The starting design was a 125-residue nanobody that lay against a largely helical face of ribonuclease VapC, from an unclassified betaproteobacterium. All structures and binding outcomes here were computed, not measured, and residues are numbered sequentially along each chain.

Target: MLVDTGPLVALFHARDRHHEAAKAILQSNPAALVSTWPVITEACHFLGQAGKRALLAFIRRGGLRLEGLTVDDVPQIDELLVRYEKMDFADATLVLAAEKTGISEIFTVDRRDFETHRTRSGRRFRLLLA

Starting nanobody: QVQLQESGGGLVQAGGSLRLSCAASGRTSIIYAIGWFRQAPGKEREFVAAIEWDSGSTKYVDSVKGRFTISRDNSKNTVYLEMNSLKPEDTAVYYCGASVLGTEPPDDESSYLYWGQGTQVTVSS

In CDR3, Val100 packed on the target's Phe58, Leu101 on Leu11, Phe12 and Lys23, and Leu113 on Lys23 and Leu26, while Glu104 formed a salt bridge with Lys23. CDR1 hydrogen-bonded to the target's Arg61 and Gly62.

In the R27S/S29A/Y114H candidate, the predicted interaction with the target was weakened. The binder's Arg27 and Ser29 had hydrogen-bonded to the backbone of target Gly62 and Arg61, and Tyr114 had packed on target Gln27. The smaller replacements kept none of these contacts, so the starting design remained the current lead.

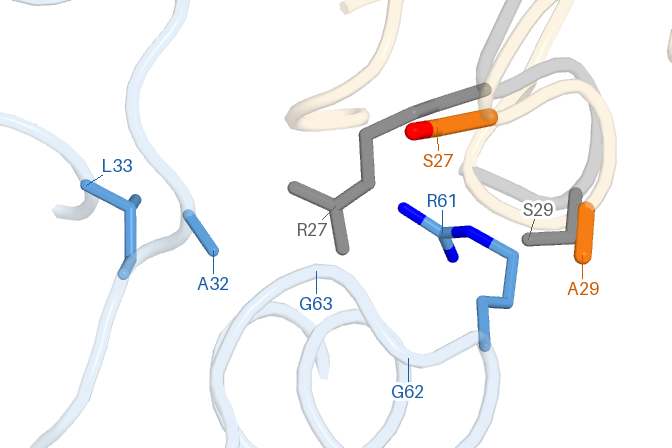
R27S and S29A near target Arg61 and Gly62, with old side chains gray, new ones orange and target residues blue. Only one of the repeated predictions is pictured each time, with dashes for its possible hydrogen bonds; some don't hold up in repeat predictions, and the text doesn't count them.

V100I/T103V was expected to strengthen binding, and became the current lead. Ile100 kept valine's packing on target Phe58 and its backbone hydrogen bond to Arg61, while Val103, like threonine, rested on Phe12. Adding a carbon at one site and swapping a hydroxyl for a methyl at the other probably suited these aromatic neighbours.

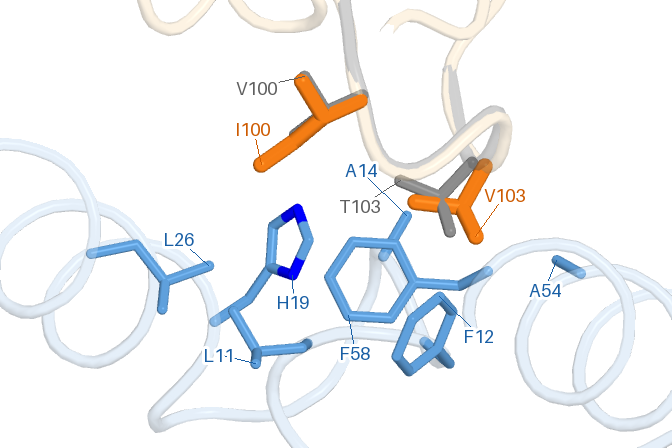
V100I and T103V near target Phe12 and Phe58.

For D54E/G102N, predicted binding hardly changed, and the edits were set aside. The binder's Asp54 had only grazed target Arg60 and Arg61, whereas the longer glutamate reached Arg60 to form a salt bridge. Asn102, like glycine, merely brushed target Ala54. A surface salt bridge can gain little because it must compete with water.

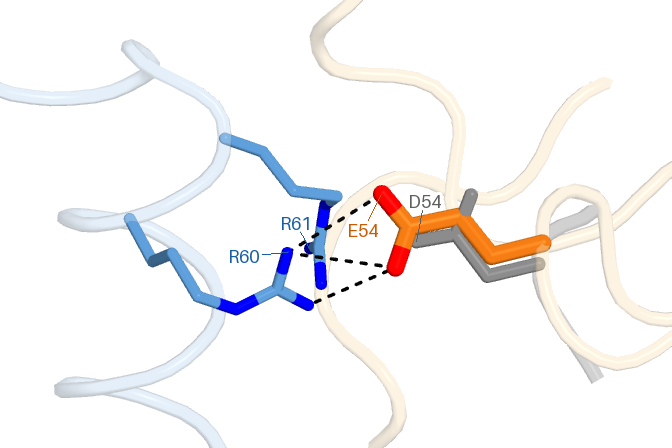
D54E beside target Arg60 and Arg61.

Compared with the current lead, E104I/S110R gave equivalent predicted binding and was not kept. Ile104 packed on target Ala14 and His19, giving up glutamate's hydrogen bond to His19 and salt bridge to Lys23, but also escaping the like charge of Glu20. These effects may have cancelled. Arg110 retained serine's backbone hydrogen bond to Lys23.

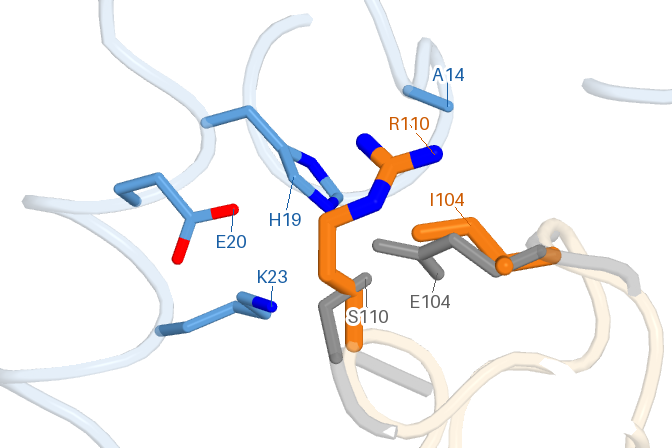
E104I and S110R near target Ala14, His19, Glu20 and Lys23.

The I100V/V103I/L113D complex was modelled as far less tightly bound than the current lead. Val100 held the same contacts, and Ile103 added target Ala14 to Phe12. Asp113, however, traded leucine's packing on Lys23, Leu26 and Gln27 for a salt bridge to Lys23, and the binder's Glu104 lost His19. Putting a charge where nonpolar packing had been was the likeliest cost.

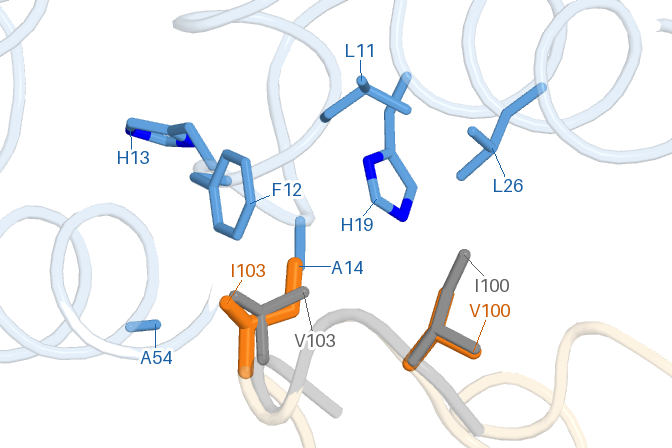
V103I and I100V near target Leu11, Phe12 and Ala14.

S29D/I30T/L113I appeared detrimental to predicted binding. The binder's positions 29 and 30 both lost their hydrogen bonds to target Arg61, although Thr30 still packed on Gly63. Ile113 retained packing on Lys23 and Gln27 but lost Leu26 and the backbone bond to Gln27. Two parts of the interface had thus loosened at once.

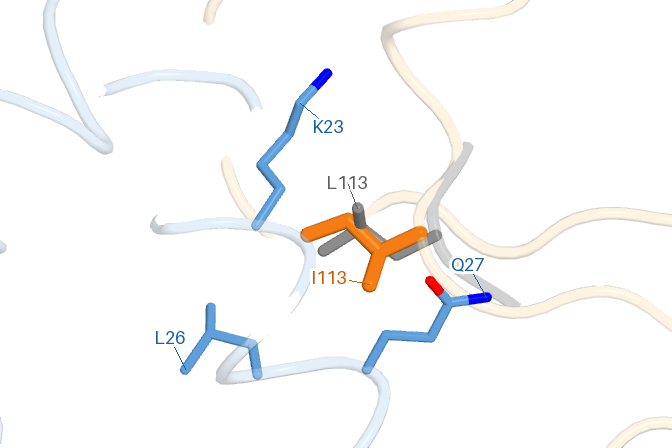
L113I beside target Lys23, Leu26 and Gln27.

In the I30F/L101G/S110E candidate, the predicted interaction was greatly weakened, and no reliable bound arrangement emerged. Glycine removed the leucine side chain that had spanned target Leu11, Phe12 and Lys23, a plausible cause. Extra bulk where Ile30 had met Gly63, or the new acid at binder position 110, could also have contributed.

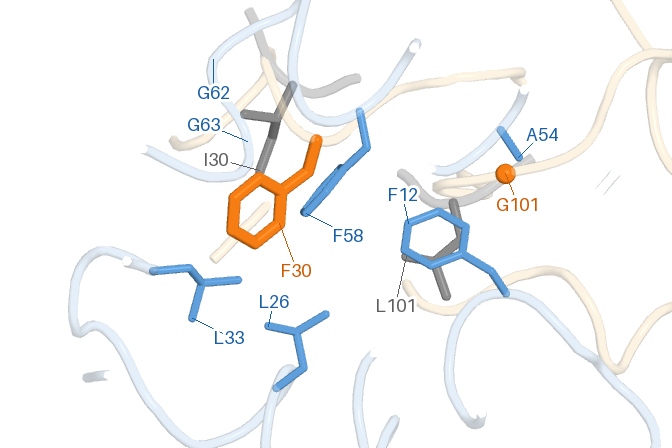
I30F and L101G near target Phe12, Phe58, Gly62 and Gly63.

I100L/V103E/L113S was also expected to weaken binding severely, with the nanobody's placement left uncertain. Glu103 brought a charge to a position that had packed on target Phe12, and Ser113 removed most of the side chain covering Lys23, Leu26 and Gln27. Either could have outweighed the reshaping of residue 100 beside Phe58.

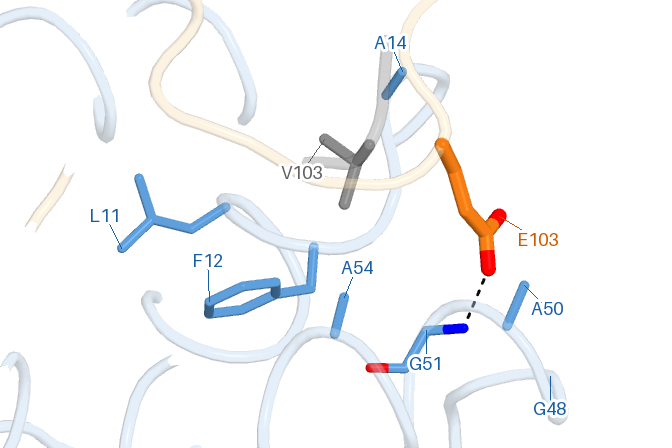
V103E near target Leu11, Phe12 and Ala14.

For L101W/E104H/Y114H, predicted binding fell sharply, again without a trustworthy complex. Tryptophan may have been too large for leucine's place against target Leu11 and Phe12. The histidines replaced Glu104, which had bridged to Lys23, and Tyr114, which in the current lead hydrogen-bonded to the backbone of Leu26. Their separate effects were unknown.

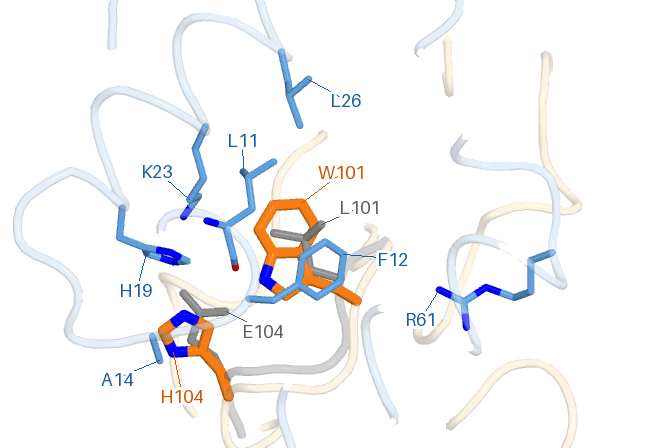
L101W and E104H near target Leu11, Phe12, His19 and Lys23.

Relative to the current lead, R27L/L101Y produced much looser predicted binding. Leu27 could not make arginine's hydrogen bond to target Gly62. Tyr101 kept Phe12 but exchanged Leu11 and Lys23 for target Ala54. The whole nanobody shifted, and Ile30 and Tyr32 lost their hold on Arg61, suggesting that the large polar ring fitted poorly.

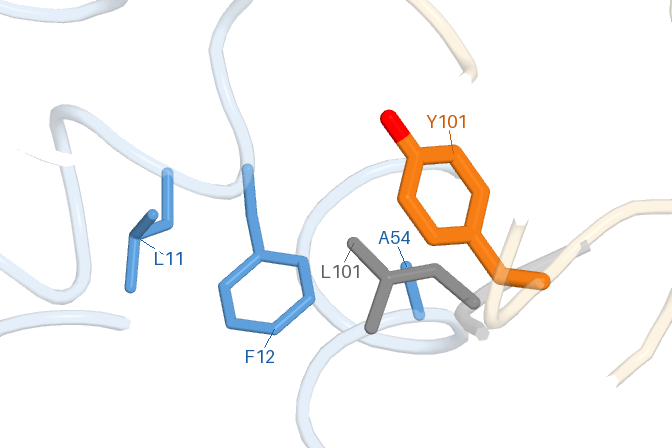
L101Y near target Leu11, Phe12 and Ala54, with the old binder overlaid on the new pose.

The D54E/G102N/S110R complex was predicted to bind more tightly, and became the current lead. Glu54 again bridged to target Arg60, Asn102 stayed peripheral, and Arg110 kept the backbone bond to Lys23. Nearby, Leu101 gained packing on target Phe58 and Val103 on Ala14. D54E/G102N alone had been neutral, so S110R seemed to tip the balance in this setting, though its own contacts did not show why.

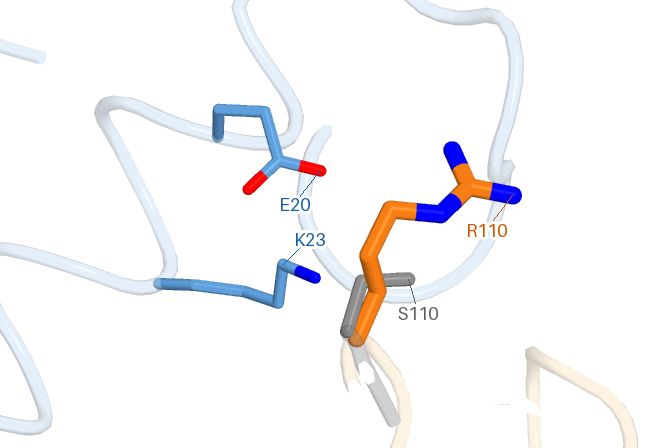
S110R near target Glu20 and Lys23.

W53R/S99D/E104L appeared beneficial to predicted binding and was carried forward into the current lead. Leu104 packed on target Ala14, shedding glutamate's contacts with His19 and Lys23 along with its proximity to Glu20. Binder positions 53 and 99 made no lasting target contact before or after, and the packing just gained by Leu101 and Val103 disappeared. Relief of charge repulsion may have helped, but E104I had offered that too in a neutral candidate, so the contacts left the gain partly unexplained.

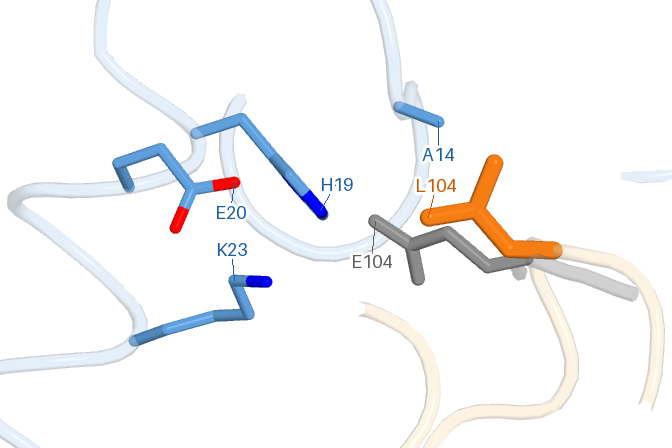
E104L near target Ala14, His19, Glu20 and Lys23.

In the I31D/I100Y/L101F candidate, the modelled interaction was weakened. Asp31 stayed marginal, and Tyr100 kept isoleucine's contacts. Phe101 retained target Leu11 and Phe12 and reached Leu26 and Phe58 in place of Lys23, while the binder's Ser29 lost its bond to Arg61. Touching more residues need not mean fitting better, and the two rings may have crowded the site.

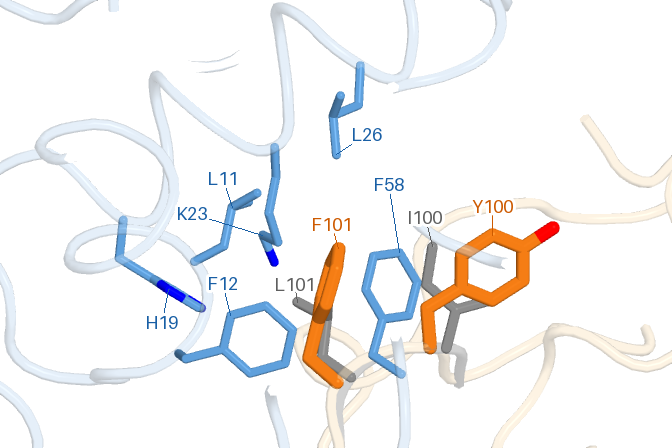
I100Y and L101F near target Leu11, Phe12, Leu26 and Phe58.

I30T/E54R/L101F was likewise expected to weaken binding. Phe101 made the same exchange of contacts, Thr30 lost packing on target Gly63, and Arg54 could not pair with the equally positive Arg60. The binder's Arg27 and Tyr114 also lost their hydrogen bonds to the target backbone. Phe101 was common to both setbacks, but was never tested alone.

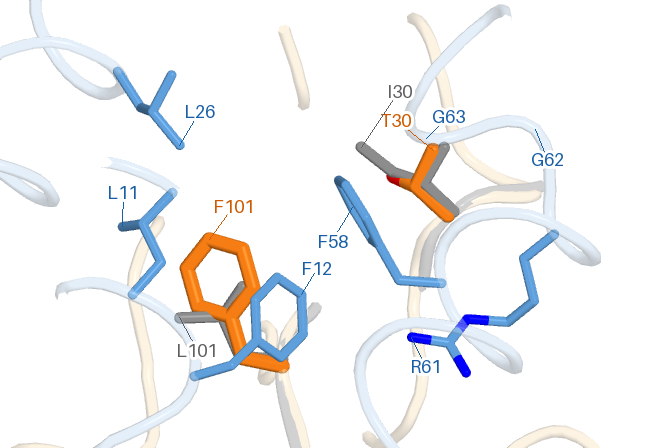
L101F and I30T near target Phe12, Phe58, Arg61 and Gly63.

For I31A/I100V/L113I, predicted binding was essentially unchanged, and the current lead stayed. Ala31 remained marginal, Val100 preserved its contacts, and Ile113 again lost target Leu26 and the backbone bond to Gln27. The binder's Ser29 let go of Arg61, but Arg27 moved from Gly62 to the backbone of target Leu26 and Asn29, perhaps compensating. This tolerance of Ile113 suggested that the CDR1 edits had mattered more in S29D/I30T/L113I.

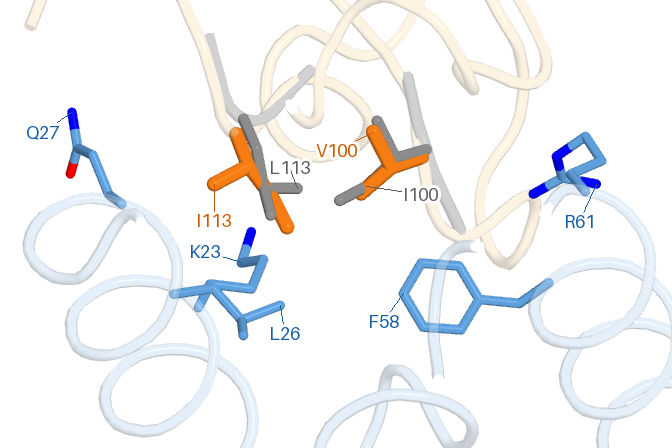
L113I and I100V near target Lys23, Leu26, Gln27 and Phe58.

Against the current lead, S29L/I31P/L104V produced far looser predicted binding. Pro31 gained packing on target Phe58, Arg61 and Gly63, but the nanobody moved, and its positions 27, 29 and 30 all lost their hydrogen bonds to the target. Proline's rigid ring may have distorted CDR1. The shorter Val104 also no longer reached Ala14.

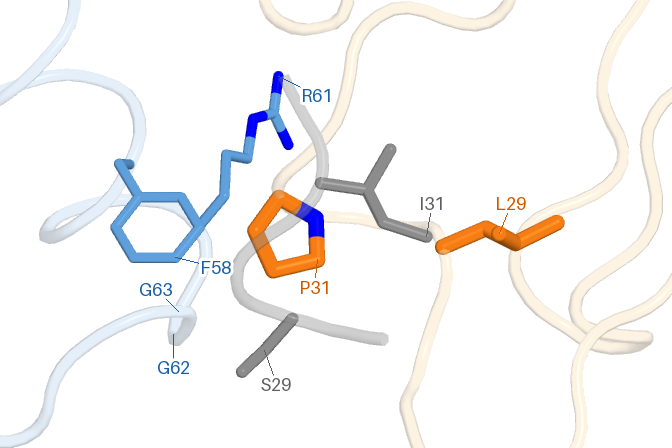
I31P and S29L near target Phe58, Arg61 and Gly63, with the old binder overlaid on the new pose.

The Y32I/N102R/Y114K complex was computed to bind much less tightly. Ile32 still packed on target Arg61, and Lys114 hydrogen-bonded to the backbone of Gln27 instead of Leu26. Arg102, however, put a positive charge near Arg61, and the binder's Ile30 lost both Arg61 and Gly63. Repulsion was a plausible cause, despite a new salt bridge from Glu54 to Arg61.

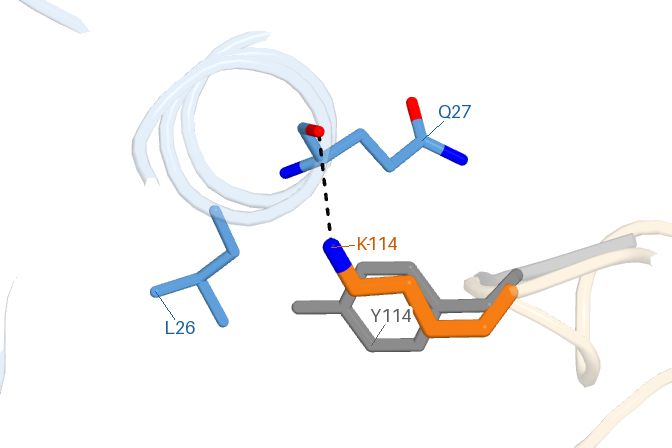
Y114K beside target Leu26 and Gln27.

The best design overall carried W53R/D54E/S99D/V100I/G102N/T103V/E104L/S110R. It had a confidently modelled interface and was predicted to bind far better than the start.

Final nanobody: QVQLQESGGGLVQAGGSLRLSCAASGRTSIIYAIGWFRQAPGKEREFVAAIERESGSTKYVDSVKGRFTISRDNSKNTVYLEMNSLKPEDTAVYYCGADILNVLPPDDERSYLYWGQGTQVTVSS

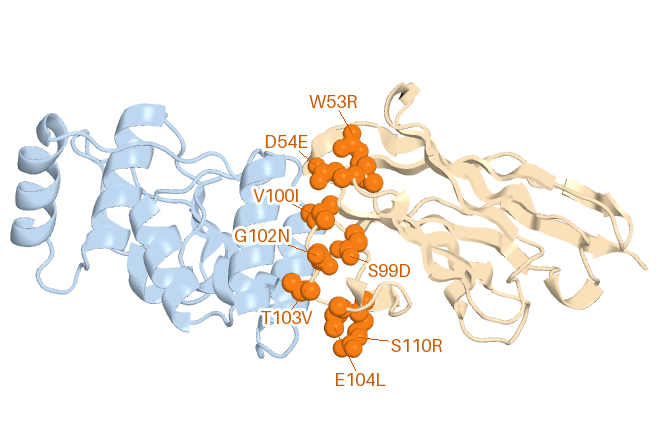
The final complex, with the target pale blue, the binder pale orange and side chains that differ from the start as orange spheres.

Because edits came in groups, the preferences at single positions remain inferences. The predictions favor a nonpolar CDR3 of moderate bulk: isoleucine or valine at 100 against target Phe58, leucine at 101 against Leu11 and Phe12, valine at 103 against Phe12, and leucine at 104 against Ala14. Position 113 suits leucine, or possibly isoleucine, along the target's Lys23 to Gln27 stretch. Around this core, they favor keeping the binder's Arg27, Ser29, Ile30, Tyr32 and Tyr114, especially Ile30's backbone bond to target Arg61, and combining Glu54, which reaches Arg60, with Arg110. They disfavor glycine or aromatic rings at 101, acids at 103 or 113, serine at 113, proline at 31, and positive charges at 54 or 102, near the target's pair of arginines.